The target was an SMI1/KNR4 family protein from Pseudomonadota: MAKFELYAAEQLPQGFEFPAEIKDFAATGKHPDLGPWWFIDANSRAGKLAYSARQHDGRNLIPFAKVDDGRGDVACFDGDDLSGDPKVLMLVLDDSGRSYSFTNFSQWKAAALKDAAN

The starting binder was a nanobody, numbered sequentially along its chain: EVQLLESGGGEVQPGGSLRLSCAASGFILFFFAMSWYRQAPGKQREWVSTITSRERIKYAESVKGRFTISRDNAKNTLYLQMSSLRAEDTAVYYCAKIAPGGSPNGGSPSGYDYWGQGTLVTVKP

Predicted structure:
């Protein structure tokens, strides 16, 4: 069980707030087993690379998780969603052409948990 | 366009060492599981080692303790450091990028969507 860092305020769009639940996961290192999905530590090599990669996408993305099952998918919050419960948008780094999203963090987490249980 | 280019193969004496490189372009190597495979004449392609995006590393039993997989993110390059080489290590070595939905655990080459052209390693008698 490992704590992780979220991106600092200076790396975030003005007014953006992470959902409370992921802040708790980051601060405590306590979260459900998400199967192949893992949370990105913003200060890690993965976090720095994801931040750089999102800059080439055109959307205002804030990376928070990566899948480790061969897909090139990085789960990101929509940085233009200032509700405090932002949409989750996929940054797809492979050449599959896939595009998908979730209404919020809870819906993404539910999908990740469902895949882990199966 | 995804490309993988292996280099560093050559002839080596038994007990010798070689470092293989796999330069990747068209994707950020760090975010994908990458593997080394090898193929000796007349044999099927054999899994050697995998490094995942979480930096979990696995080796085939036949190479454990002798081979080390690593990567350099600044160069977007995967490495295989081979030591204590033996005649049975003679093969063409391939790097491979895992396919969407593929399994990084080795065993089936069909789980990989891009392969390099290979680099020949010959361990002299």
């Amino acid at each position: 069980m490992a704590k992780f860092e979220l991106y600092a305020a200076e790396q975030l769009p003005q007014g953006f707030e992470f959902p409370a639940e992921i802040k708790d996961f980051a601060a405590t290192g306590k979260h459900p087993d998400l199967g192949p999905w893992w949370f990105i530590d913003a200060n890690s090599r993965a976090g720095k690379l994801a931040y750089s990669a999102r800059q080439h996408d055109g959307r205002n993305l804030i990376p928070f998780a990566k899948v480790d099952d061969g897909r090139g998918d990085v789960a990101c919050f929509d940085g233009d969603d200032l509700s405090g419960d932002p949409k989750v948008l996929m940054l797809v780094l492979d050449d599959s052409g896939r595009s998908y999203s979730f209404t919020n963090f809870s819906q993404w987490k539910a999908a990740a948990l469902k895949d882990a249980a199966n | 366009e995804v490309q993988l280019l292996e280099s560093g193969g050559g002839e080596v004496q038994p007990g010798g060492s070689l470092r293989l490189s796999c330069a990747a372009s068209g994707f950020i190597l760090f975010f994908f599981a990458m593997s080394w495979y090898r193929q000796a004449p007349g044999k099927q392609r054999e899994w050697v080692s995998t490094i995942t995006s979480r930096e979990r590393i696995k080796y085939a039993e036949s190479v454990k303790g002798r081979f080390t997989i690593s990567r350099d993110n600044a160069k977007n390059t995967l490495y295989l450091q081979m030591s204590s080489l033996r005649a049975e290590d003679t093969a063409v070595y391939y790097c491979a990028k895992i396919a969407p939905g593929g399994s990084p655990n080795g065993g089936s080459p069909s789980g990989y969507d891009y392969w390099g052209q290979g680099t020949l390693v010959t361990v002299k008698p």

All structures were computer models, and the effects on binding were predicted from them rather than measured.

The first step combined F30I and F31E in the binder's CDR1 with R54H in CDR2, and with these swaps the predicted affinity fell sharply. Phe30 had rested on the target's helical residues Arg45, Ala46 and Leu49. Phe31 had lain against the target's Leu49, Ala50, Lys66 and Leu93, with a backbone hydrogen bond to Lys66, while Arg54 had leaned on its Trp38 and Asp68. The variant could not be placed reliably. Putting a carboxylate into the largely nonpolar site of Phe31 looked costly, though the swaps were not separated.

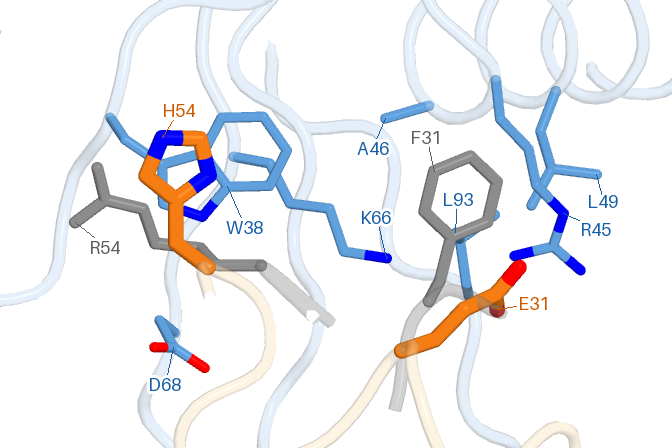
F31E and R54H near target Trp38, Leu49, Lys66, Asp68 and Leu93, with old side chains in gray, new ones in orange and target residues in blue. Only one of the repeated predictions is pictured each time, with dashes for its possible hydrogen bonds; the text goes by what most predictions agree on, which may be fewer bonds.

With R54S alone in place, the binder was predicted to bind worse than the starting design, which remained the incumbent. No dependable binding mode emerged. Serine is much shorter than arginine, and in this background it may have failed to replace the packing against the target's Trp38 and Asp68.

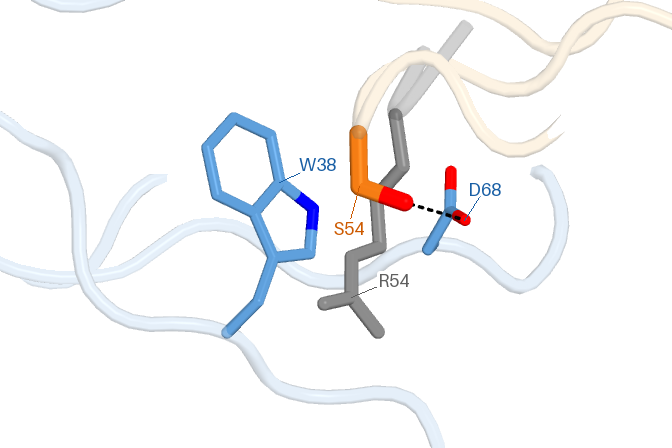
R54S beside target Trp38 and Asp68.

Under S53K in CDR2, together with P100L and G101P in CDR3, the modelled interface became far weaker. Ser53 had hydrogen-bonded to the target's Asp68, whereas Pro100 and Gly101 had only grazed the same target loop, between Asp69 and Arg71. The variant's position was uncertain. Lysine might seem a natural partner for aspartate, but it may have been too long for a site where a small hydroxyl fitted, and proline at 101 would also have restricted the binder's backbone.

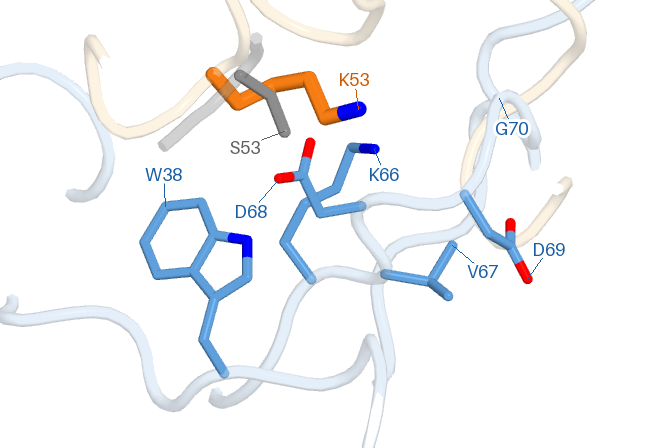
S53K, with the variant laid onto the earlier design's pose, near target Trp38 and Lys66 through Gly70.

One would have expected the next variant, carrying F32I, G102Y and Y114N, to bind much more weakly than the incumbent. In CDR1, Phe32 had covered the target's Gly72 and Asp94. In CDR3, Gly102 had brushed target Asp69, and Tyr114 had hydrogen-bonded to target Asp95. Losing the flat ring at 32 was a plausible cause, but without a trustworthy model of the complex, no one swap could be blamed.

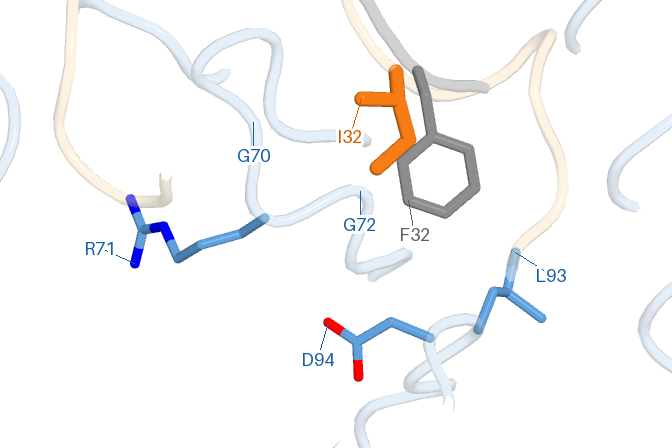
F32I among target Gly70, Arg71, Gly72, Leu93 and Asp94.

The I98L swap in CDR3 boosted predicted affinity, and this design became the incumbent. Both side chains sat against the target's Gly70, so the contacts did not explain the gain. Leucine branches farther from the backbone than isoleucine does, which perhaps let it settle more comfortably against the glycine.

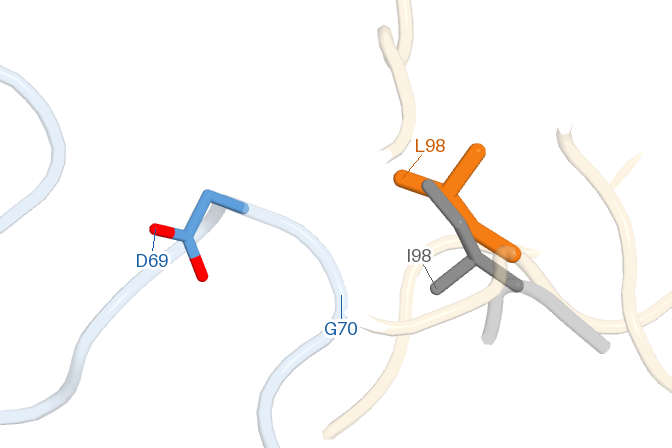
I98L next to target Asp69 and Gly70.

With F30W added to that design, computed affinity fell steeply, and the swap was dropped. Phe30 had been lying on the target's Ala46 and Leu49, and the tryptophan variant found no convincing placement. Since this swap came alone, it suggested that aromatic character was not enough: the larger indole probably did not fit against the helix.

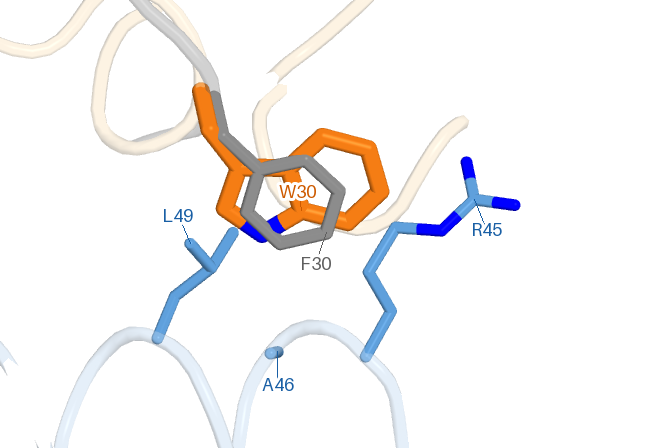
F30W at target Arg45, Ala46 and Leu49.

With A33P, R54S and G102R in place, one in each CDR, the binder was predicted to bind better, and all three joined Leu98 in the incumbent. Ala33 had made no lasting contact, but Pro33 pressed against the target's Asp68. Ser54 kept the contact that arginine had with target Trp38 and added a hydrogen bond to Asp68. Where Gly102 had only skimmed target Asp69, Arg102 bonded to it main chain to main chain.

Nearby, binder Phe32 gained the target's Gly70 and Arg71 while leaving Leu93, binder Leu98 reached Asp69, and binder Tyr114 lost its bond to Asp95. The nanobody seemed to have closed around the target's Asp68 loop. R54S had been unfavorable alone, so its effect probably depended on its neighbors, or else the other swaps outweighed it.

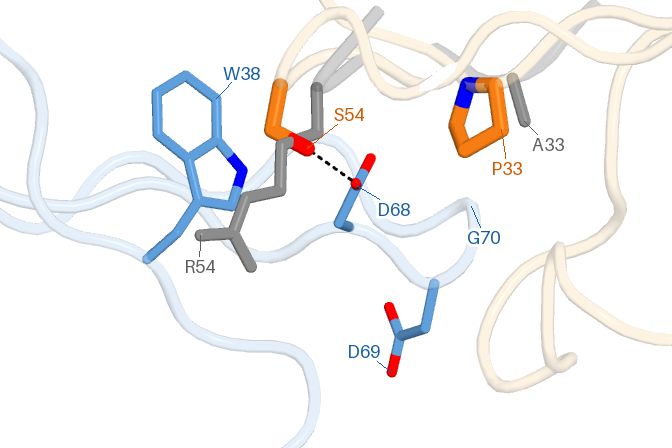
R54S and A33P around target Trp38, Asp68, Asp69 and Gly70.

Under K58T, G101Y and N105Y, the predicted interface became far weaker, and the incumbent stayed. Gly101 had by now been sharing a main-chain hydrogen bond with target Asp69, but Tyr101 held no stable contact. Farther along CDR3, Tyr105 met target Asp115, where asparagine had made no lasting contact, and CDR2 position 58 stayed off the target with either residue. The recent gains of binder Phe32 and Leu98 were undone, suggesting a looser hold on the Asp68 loop, even though Pro33 picked up target Gly70.

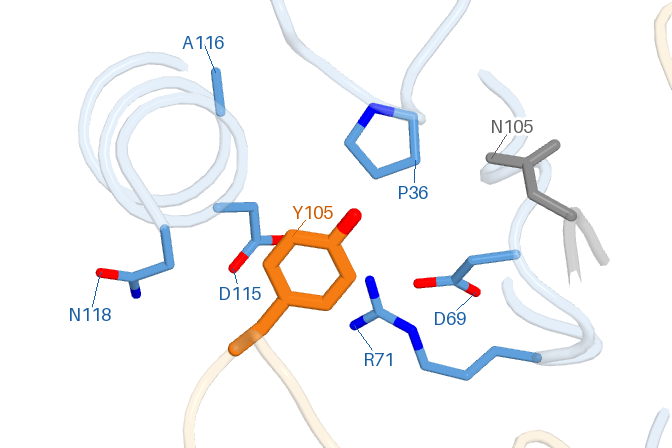
N105Y, with the old binder laid onto the new pose, shown with target Asp69, Arg71, Asp115, Ala116 and Asn118.

The next step combined G101Y and N105Y with G111D, and one would have expected this variant to bind more tightly than the incumbent, which it replaced. This time Tyr101 kept the main-chain bond to target Asp69 and lay against target Arg71, a good partner for an aromatic ring, while binder Pro100 lost its packing there. Positions 105 and 111 had no persistent target contact before or after. Both tyrosines had been present in the previous step, so the reversal pointed to keeping Lys58, gaining Asp111, or both, for reasons the direct contacts did not reveal.

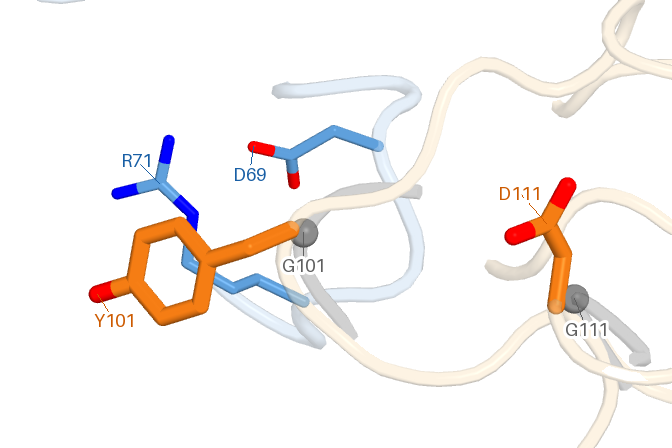
G101Y and G111D, shown with target Asp69 and Arg71.

Together, F30M, P100L and Y101D severely compromised predicted affinity. Met30 touched the same helical residues as phenylalanine had, and Leu100 rested on the target's Arg71 and Asp94, where proline had only skirted the loop. Asp101 kept the main-chain bond and formed a salt bridge with target Arg71, but it also brought a negative charge close to target Asp69. That repulsion, a more flexible side chain at 30 or the loss of proline's rigidity could have outweighed the added contacts.

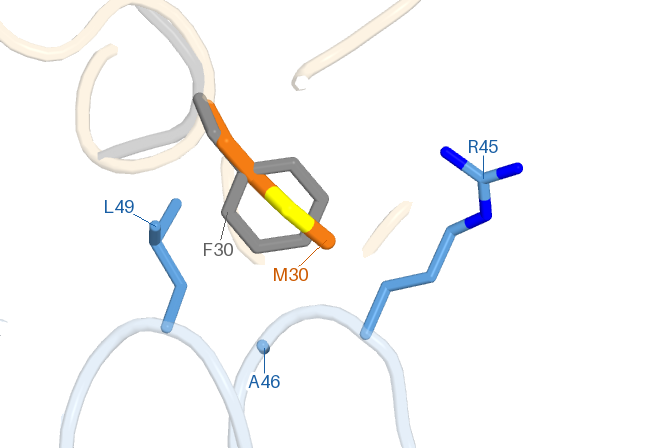
F30M against target Arg45, Ala46 and Leu49.

With F31P, S53G and S54D, the modelled affinity dropped far below the incumbent's. Pro31 touched the target's Gly72 and Leu93 but gave up Leu49, Ala50 and Lys66, backbone hydrogen bond included. Gly53 lost the serine's bonds to target Trp38 and Asp68, and Asp54 replaced hydrogen bonding to Asp68 with a like charge beside it. Binder Thr52 lost its bond to Asp68 as well. The likely cost was damage to both the hydrophobic patch and the polar network.

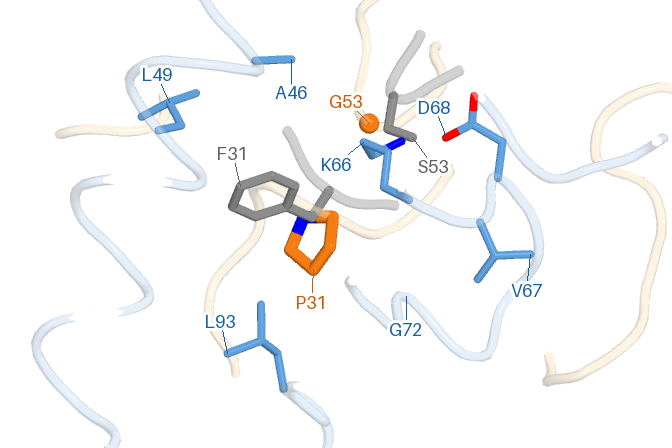
F31P and S53G near target Leu49, Lys66, Asp68, Gly72 and Leu93.

With F32R, S53N and L98H in place, the binder was expected to bind far worse. Phe32 had spanned the target's Gly70, Arg71, Gly72 and Asp94, Leu98 had covered its Asp69 and Gly70, and Ser53 had bonded to its Trp38 and Asp68. The new complex was too uncertain to read. Polar replacements at 32 and 98 may have suited this glycine-rich surface poorly, and Arg32 could have been repelled by target Arg71.

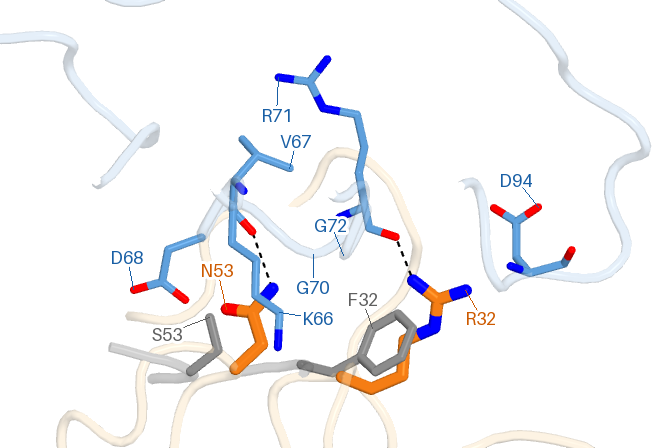
F32R and S53N near target Asp68, Gly70, Arg71, Gly72 and Asp94.

Under T52S in CDR2, the computed interface became neither appreciably stronger nor weaker, and threonine was kept. Serine preserved the hydrogen bond to target Asp68 but not the packing against it, which implied that the threonine's methyl group contributed little.

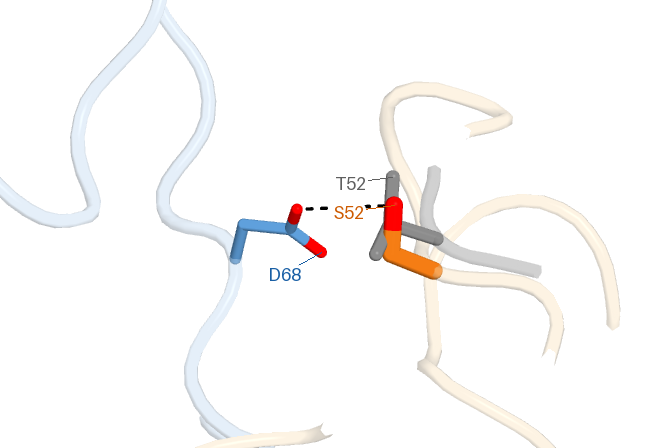
T52S beside target Asp68.

One would have expected the P33L, Y101K and P104K variant to bind much more weakly than the incumbent. Leu33 lost the proline's contact with target Asp68. Lys101 merely brushed the loop, without the tyrosine's bond to target Asp69 or its packing on Arg71, and Lys104 in CDR3 lost even the proline's slight touch on Asp68. Binder Phe32, Ser53 and Leu98 also shed contacts. Extra positive charge near this acidic loop apparently could not make up for a poorer fit.

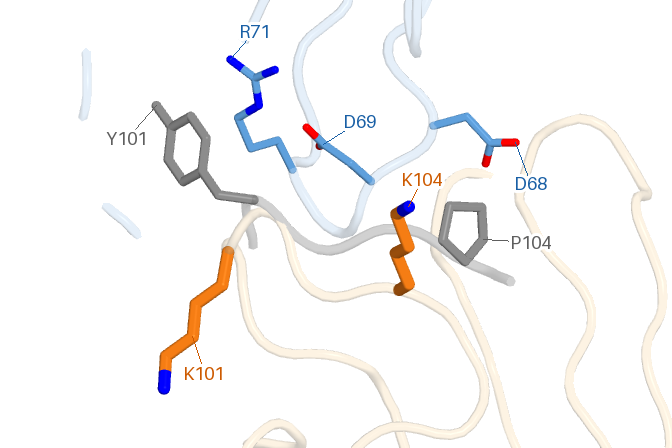
Y101K and P104K, shown with target Asp68, Asp69 and Arg71.

The E55Q swap in CDR2 left predicted affinity about where it was, and the incumbent was retained. Glu55 had formed a salt bridge with target Arg45, whereas glutamine made no lasting contact. The bridge probably added little, as often happens when water competes for both charges.

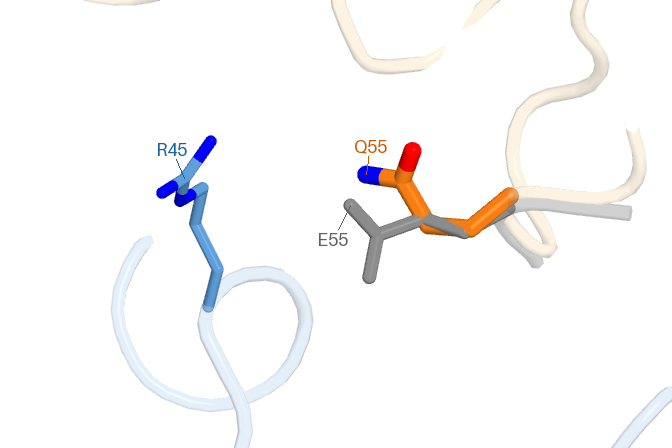
E55Q near target Arg45.

The best design overall carried A33P, R54S, I98L, G101Y, G102R, N105Y and G111D, and was predicted to bind far better than the start, through a confidently modelled interface: EVQLLESGGGEVQPGGSLRLSCAASGFILFFFPMSWYRQAPGKQREWVSTITSSERIKYAESVKGRFTISRDNAKNTLYLQMSSLRAEDTAVYYCAKLAPYRSPYGGSPSDYDYWGQGTLVTVKP

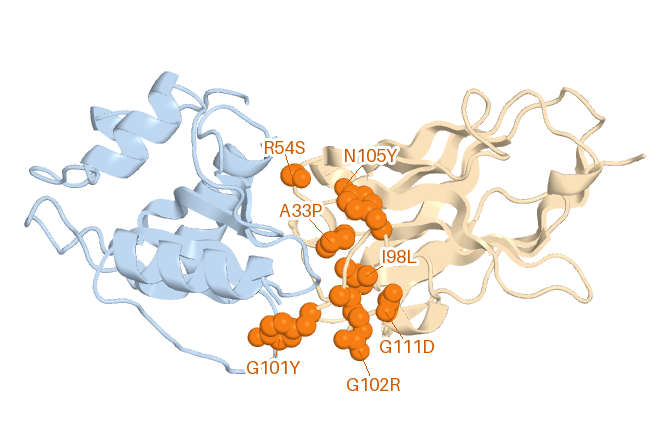
The whole final complex, with the target in pale blue, the binder in pale orange and side chains that differ from the start as orange spheres.

Taken together, the predictions favored a binder with phenylalanines at 30, 31 and 32, covering the target from the helix around Leu49 to the loops at Gly72 and Asp94. They favored small hydroxyl side chains at binder positions 52 to 54 around target Asp68, in company with Pro33. In CDR3 they favored leucine at 98 against target Gly70, tyrosine at 101 against target Arg71, and a backbone at 101 and 102 able to pair with target Asp69. Of the gains, only that of Leu98 was isolated, while the methyl of Thr52 and the charge of Glu55 appeared dispensable.

The predictions went against tryptophan at 30. They also went against combinations that removed the CDR1 rings, replaced Ser53 or set a carboxylate beside the target's Asp68 or Asp69.